A nanobody against a bacterial FCP1 homology domain-containing protein

This site on a bacterial FCP1 homology domain-containing protein mixes hydrophobic side chains, acidic residues and an exposed strand edge. A binder must cover the greasy surface while compensating carboxylates and backbone groups for the water it displaces.

Target sequence: MNKSTKKCIVSSLNKTWIFDLDGTVVKHNGHKIDGHDTLLMGAKEFFSDLPDGDMIVFITSRSLEYKAETEQFLTEAGIRFDAVLYGAPYGERILVNDTKPSGLPTAIAVNTVRDVFISEEFVVDEKL

Starting nanobody: QVQLQESGGGLVQTGGSLRLSCKASGRTDGIKEMAWSRQAPGKQREFVASITKSGFFTYYSGSVKGRFTVSRDNAKETVYLQMNDLKPEDSAVYYCAAADRVKLTKNLDDYDYWGRGTQVTVSS

Co-folded model of the target and the binder:
């Protein structure tokens, strides 16, 4: 059981998950430093908890020369994804979306500590 | 096969607390979500709360939100329902359920395995 877990309130609707790779899902720059990628603790379990109807997109600063290696790793690790976007600039990743009439915030951002996977828990609220 | 065994039911006064447990045994490696439901006399069985295998998602019915907490202990293959601020309308047989996929749904037809239930009675 997580002791100091932040809770994120979400709707029951299927979601779009947008994840960085290096330092967020895999050890930062392991593909360059170690010659291979390594999942952060908790990452495999998290993606296994996602409903099948959720969309999963990775956005990475890795150049396209790493595409085959990156997607092979994700597939072999058992991580489903709908897309990987390569060559993202190093600055902020900014999500902009409109709020639903119910008050549901449809733009949610999570900043993790480098090489520490997401610790948030998600609580479904059927009213949103 | 998967067997689910509830425990922890009993008699409690209004405003009181009770903790239910559900232990899963058998071929549990395929279970992705576990849930609690309840059925009062003369009523249809209703969804109470659910939690995914790794605990990243929980879901509560509106009638119990804020009063009940679902949690799990994977080492013990056990899911808990902490029930606080109990009311007479919470009196029911509480059933544990499990599913082989994640749906995060109140639709009880989506659960593949069911326990035999444990009685909770909240007195005035």
């Amino acid at each position: 059981m997580n002791k100091s877990t932040k809770k994120c309130i979400v709707s029951s609707l299927n979601k779009t998950w947008i994840f960085d790779l290096d330092g967020t899902v895999v050890k930062h720059n392991g593909h360059k430093i170690d010659g291979h990628d390594t999942l952060l603790m908790g990452a495999k379990e998290f993606f296994s908890d996602l409903p099948d109807g959720d969309m999963i997109v990775f956005i990475t600063s890795r150049s396209l020369e790493y595409k085959a290696e990156t997607e092979q790793f994700l597939t072999e690790a058992g991580i489903r994804f709908d897309a990987v976007l390569y060559g993202a600039p190093y600055g902020e990743r900014i999500l902009v979306n409109d709020t639903k009439p119910s008050g549901l915030p449809t733009a949610i951002a999570v900043n993790t500590v480098r090489d520490v996977f997401i610790s948030e828990e998600f609580v479904v609220d059927e009213k949103l | 096969q998967v067997q689910l065994q509830e425990s922890g039911g009993g008699l409690v006064q209004t405003g009181g607390s009770l903790r239910l447990s559900c232990k899963a045994s058998g071929r549990t490696d395929g279970i992705k979500e576990m849930a609690w439901s309840r059925q009062a006399p003369g009523k249809q069985r209703e969804f109470v709360a659910s939690i995914t295998k790794s605990g990243f998602f929980t879901y509560y019915s509106g009638s119990v939100k804020g009063r009940f907490t679902v949690s799990r202990d994977n080492a013990k293959e056990t899911v808990y329902l902490q029930m606080n601020d109990l009311k007479p309308e919470d009196s029911a047989v509480y059933y544990c359920a499990a599913a082989d996929r994640v749906k995060l749904t109140k639709n009880l037809d989506d659960y593949d395995y069911w326990g035999r239930g444990t009685q909770v009675t909240v007195s005035s």

All structures and binding effects here are computed, not measured. Numbering runs sequentially along each chain rather than by an antibody scheme.

Initially, the nanobody's CDR2 surrounds target Asp49 and pairs with the backbone of target Phe122 and Val124, while CDR3 covers target Pro51. Each variant mutates the parent, the best nanobody so far.

In the variant with lysine 53 to arginine, serine 54 to glycine and phenylalanine 56 to tryptophan, predicted recognition improves. Position 56 keeps its backbone hydrogen bonds and trades packing against target Glu45 and Asp49 for Gly42, Phe117 and Ile118. Gly54 loses contact with target Glu45, and Arg53 stays peripheral. Credit cannot be apportioned, and all three mutations carry forward.

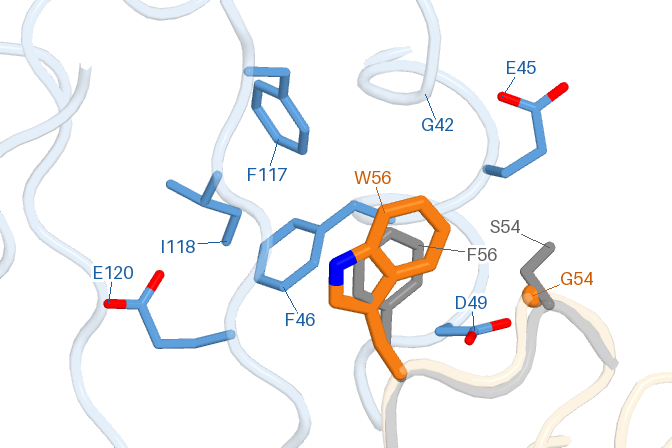
Phenylalanine 56 to tryptophan and serine 54 to glycine near target Asp49 and Phe117, with old side chains gray, new ones orange and target residues blue. These views use one predicted model apiece and draw its polar contacts as dashes; the discussion ignores those that don't recur across predictions.

With phenylalanine 57 to alanine and tyrosine 59 to arginine, predicted binding falls sharply, and no reliable complex emerges. The parent's Phe57 nestles among target Trp17, Phe46, Leu50 and Phe122, a hydrophobic patch that alanine would probably leave uncovered.

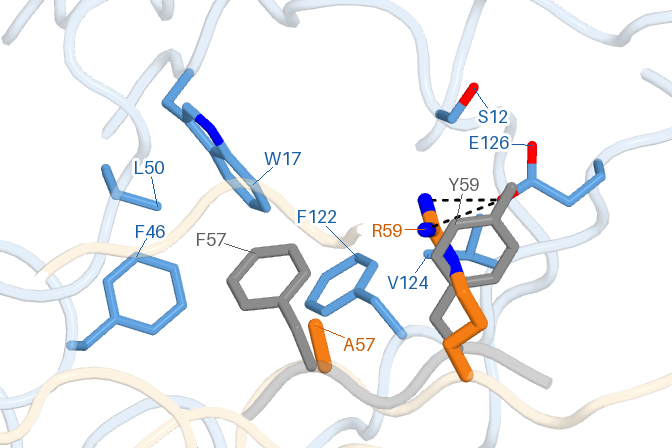
Phenylalanine 57 to alanine and tyrosine 59 to arginine near target Trp17 and Glu126.

Against the parent, lysine 32 to arginine, threonine 52 to lysine and leucine 104 to phenylalanine confer weaker predicted binding. Arg32 gains salt bridges to target Glu45 and Asp49, but binder positions 52, 55 and 56 lose their hydrogen bonds to Asp49. Added charge seems a poor substitute for that network.

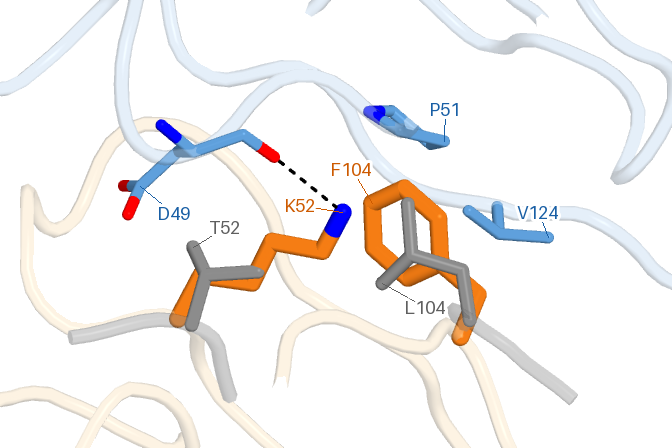
Leucine 104 to phenylalanine and threonine 52 to lysine near target Asp49 and Val124.

Mutating glycine 55 to tyrosine and tyrosine 59 to glutamate renders the modelled binder much less sticky. Tyr55 keeps its backbone hydrogen bond, but Glu59 replaces a hydrogen bond to target Glu126 with a likely charge repulsion.

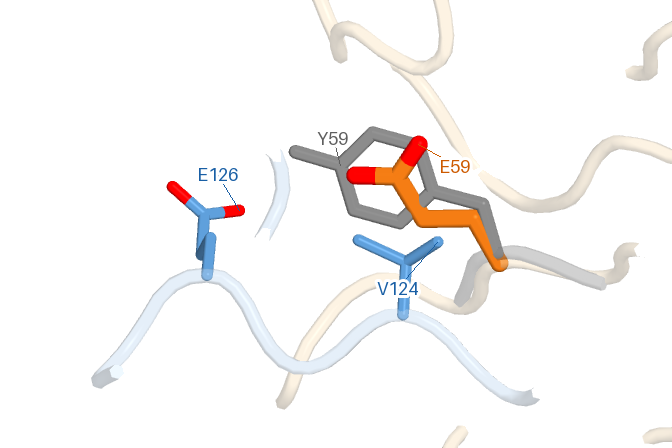
Tyrosine 59 to glutamate near target Val124 and Glu126.

In the variant with glycine 55 to leucine, phenylalanine 57 to leucine and valine 102 to phenylalanine, predicted recognition is far poorer. The nanobody cannot be placed with confidence, so losing its Phe57 ring is only one possible cause.

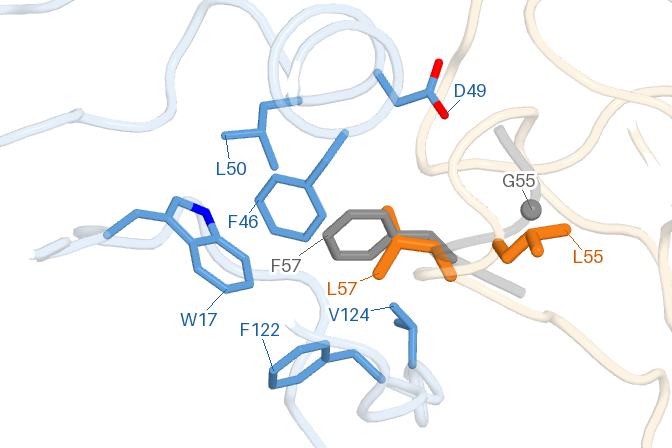
Phenylalanine 57 to leucine and glycine 55 to leucine near target Trp17 and Asp49.

With glycine 54 to histidine, glycine 55 to tyrosine and tyrosine 59 to leucine, binding is expected to weaken. His54 adds hydrogen bonds to target Ser48 and Asp49, but Leu59 cannot make the one to target Glu126, and binder Tyr60 leaves target Val123. The losses may outweigh the gains.

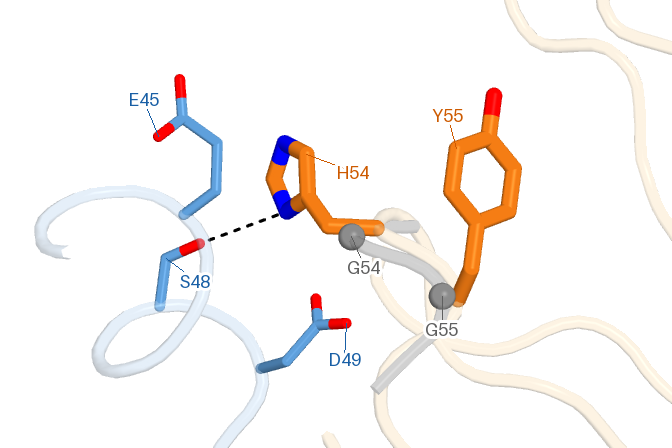
Glycine 54 to histidine and glycine 55 to tyrosine near target Ser48 and Asp49.

Relative to the parent, glycine 54 to lysine and tyrosine 59 to tryptophan diminish predicted binding. Both add packing, Lys54 against target Glu45 and Asp49, and Trp59 against target Ser12. However, target Glu126 loses its hydrogen bond from position 59 and its packing with binder Lys106, which may matter more.

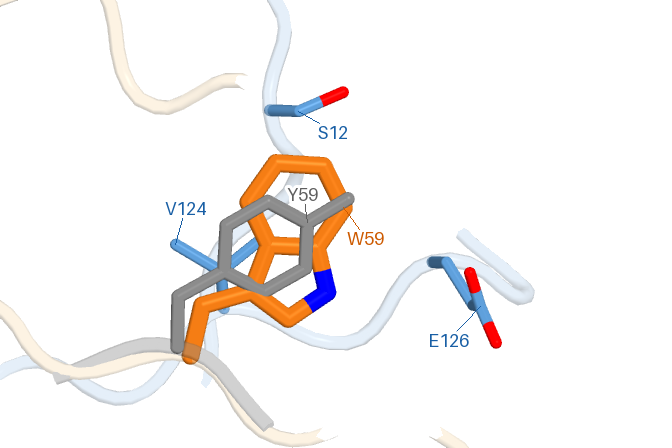
Tyrosine 59 to tryptophan near target Ser12 and Glu126.

Mutating glycine 54 to arginine, tryptophan 56 to leucine and phenylalanine 57 to aspartate leaves the modelled binder far less sticky, with no dependable placement. Two aromatic rings disappear, and burying Asp57 against the hydrophobic patch would presumably be costly.

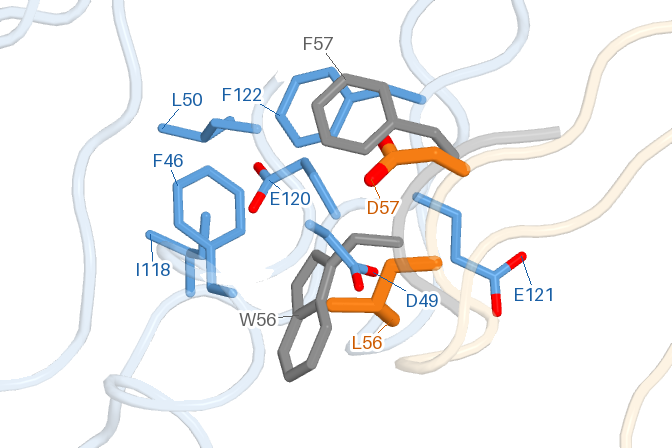
Tryptophan 56 to leucine and phenylalanine 57 to aspartate, overlaid on the parent's pose near target Phe46 and Phe122.

In the variant with glycine 55 to leucine and phenylalanine 57 to tryptophan, predicted recognition is much poorer. Trp57 reaches target Val10 and Val124 but gives up Phe46 and Leu50. The larger ring may fit badly, although Leu55 could share the blame.

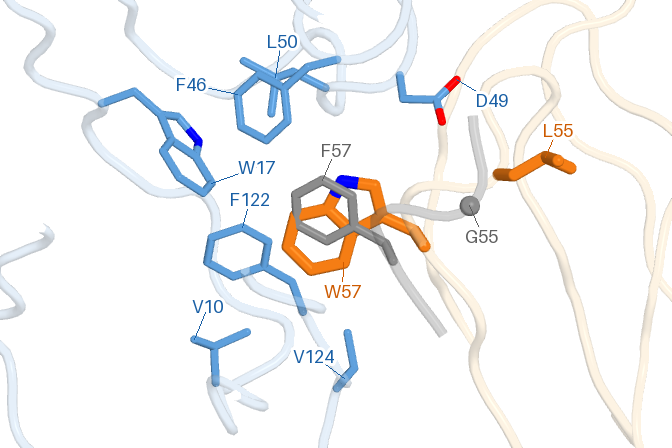
Phenylalanine 57 to tryptophan and glycine 55 to leucine near target Phe46 and Leu50.

With threonine 52 to serine, tyrosine 59 to phenylalanine and leucine 104 to isoleucine, computed binding is reduced. These conservative mutations preserve most contacts, but Phe59 lacks the hydroxyl that bonds to target Glu126. Lost packing against target Gly42 and Val123 may also contribute.

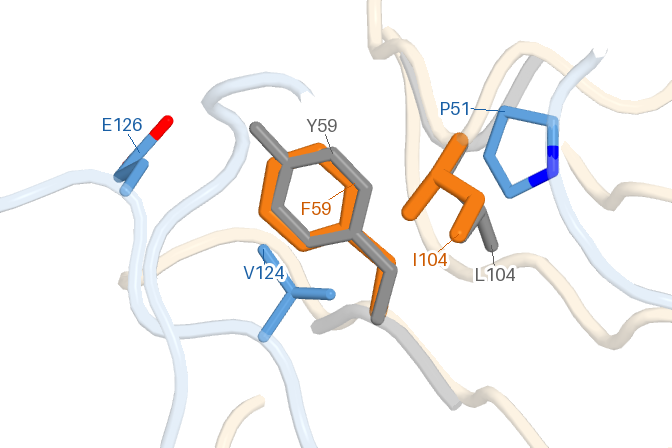
Tyrosine 59 to phenylalanine and leucine 104 to isoleucine near target Pro51 and Glu126.

Against the parent, arginine 53 to lysine, threonine 58 to isoleucine and leucine 104 to glutamate confer far weaker predicted binding. Glu104 gains a salt bridge to target Lys15, but leaves target Val124 and approaches the like charge of target Asp54. Binder Val102 also loses packing, suggesting that a carboxylate disrupts this nonpolar contact.

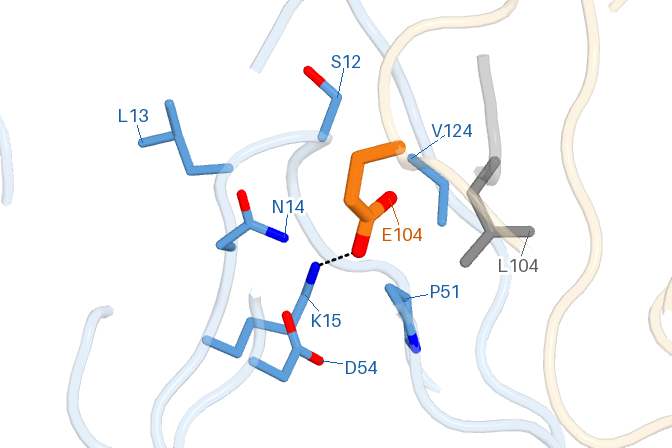
Leucine 104 to glutamate near target Lys15, Pro51 and Asp54.

Mutating arginine 53 to proline and tryptophan 56 to phenylalanine leaves the modelled binder about as sticky. Position 53 still only grazes the target, while Phe56 keeps the backbone hydrogen bonds and returns to target Glu45 and Asp49. Either ring appears acceptable, and the parent stays.

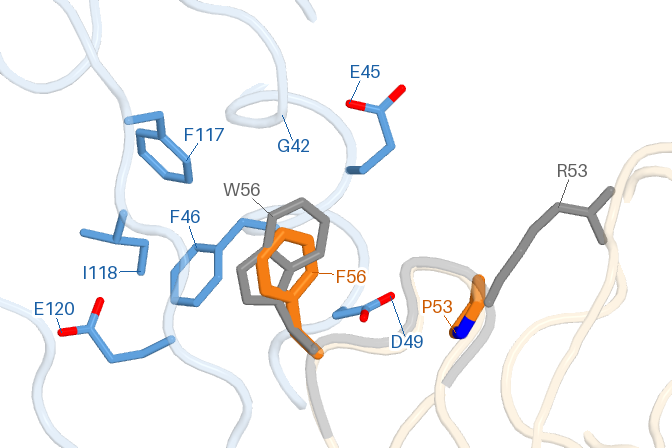
Tryptophan 56 to phenylalanine and arginine 53 to proline near target Phe46 and Asp49.

In the variant with tryptophan 56 to phenylalanine and tyrosine 59 to glutamine, predicted recognition roughly equals that of the parent, which is retained. Gln59 touches target Val124 but releases Glu126, and binder Tyr60 leaves target Val123. Neither loss, then, seems sufficient to explain the earlier setbacks.

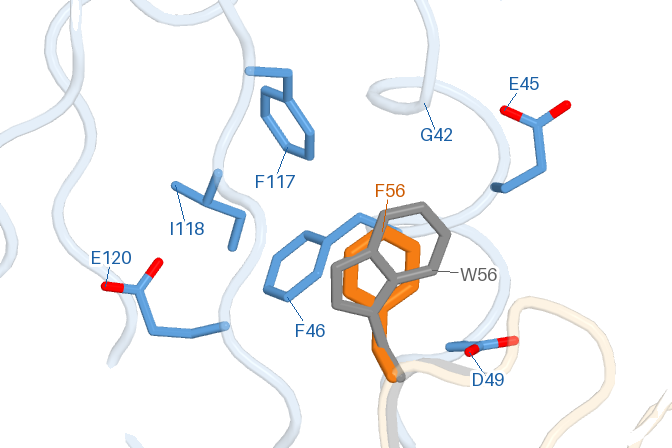
Tryptophan 56 to phenylalanine near target Phe46 and Phe117.

With threonine 58 to tyrosine, tyrosine 59 to arginine and lysine 106 to histidine, binding is expected to decline. Tyr58 adds hydrogen bonds to target Lys7 and Glu121, and the salt bridge to target Glu126 passes from binder position 106 to 59. These contacts do not readily explain the decline.

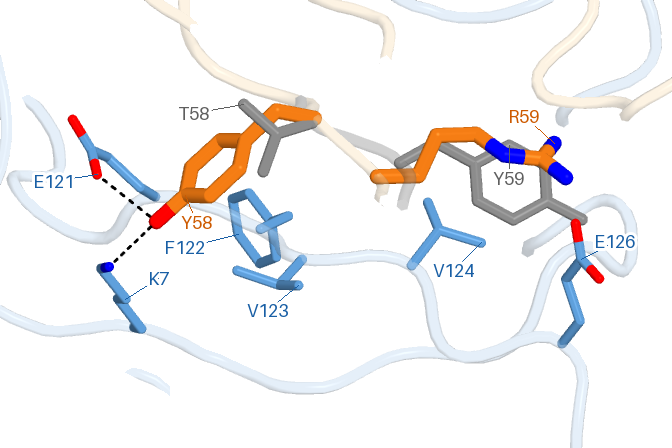
Threonine 58 to tyrosine and tyrosine 59 to arginine near target Glu121 and Glu126.

Judged against the parent, glycine 54 to tyrosine and threonine 58 to phenylalanine confer improved predicted binding. Tyr54 lies against the target helix at Glu45, Ser48 and Asp49, while Phe58 covers target Glu121 and Val123 and preserves the strand pairing. New backbone hydrogen bonds link binder Arg53 to target Asp49 and binder Val102 to target Asp52. Both mutations carry forward.

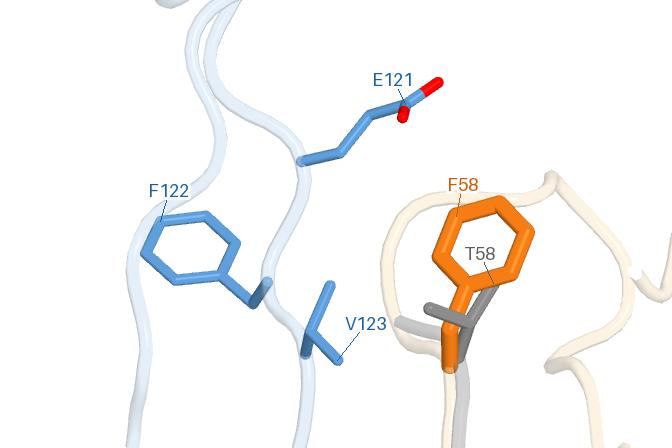
Threonine 58 to phenylalanine near target Glu121 and Val123.

Mutating phenylalanine 58 to threonine and lysine 103 to phenylalanine makes the modelled binder neither appreciably more nor less sticky. The ring's packing and the bond to target Asp52 disappear, but strand pairing survives, and position 103 makes no lasting contact. This suggests that Tyr54 supplies more of the preceding gain. The parent stays.

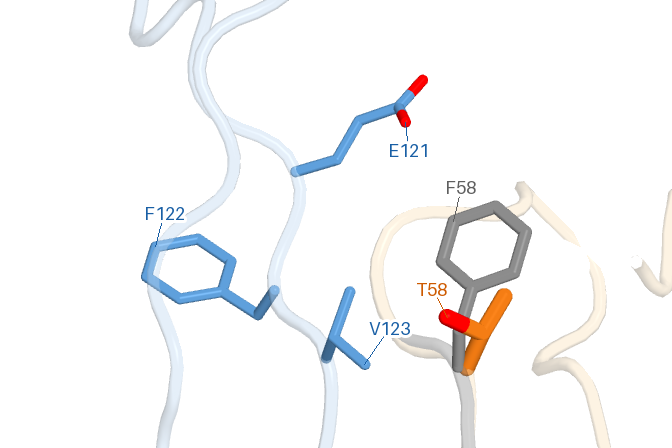
Phenylalanine 58 to threonine near target Glu121 and Val123.

The best design overall carries Arg53, Tyr54, Trp56 and Phe58. Its interface is confidently modelled, and it is predicted to bind far better than the starting nanobody.

Final sequence: QVQLQESGGGLVQTGGSLRLSCKASGRTDGIKEMAWSRQAPGKQREFVASITRYGWFFYYSGSVKGRFTVSRDNAKETVYLQMNDLKPEDSAVYYCAAADRVKLTKNLDDYDYWGRGTQVTVSS

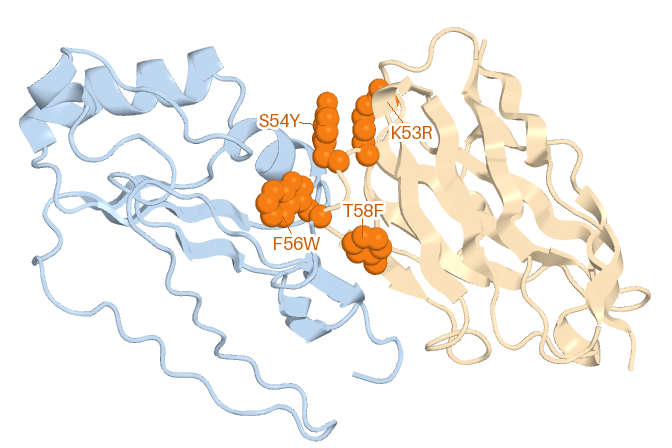
The final complex, with the target pale blue, the binder pale orange and side chains that differ from the start as orange spheres.

The predictions favor a binder that surrounds target Asp49 with hydrogen bonds from its Thr52 and CDR2 backbone, pairs with the target strand through positions 56 and 58, and sets Phe57 against the hydrophobic patch. They support tyrosine at 54, either phenylalanine or tryptophan at 56, and either threonine or phenylalanine at 58. Binder Val102 and Leu104 supply nonpolar cover for target Pro51, while binder Tyr59 and Lys106 attend to target Glu126, with glutamine apparently tolerated at 59.

They disfavor replacing binder Phe57, adding bulk at 52 or 55, and placing acids at 59 or 104 beside the target's carboxylates. Because the mutations come in groups, these preferences remain inferences.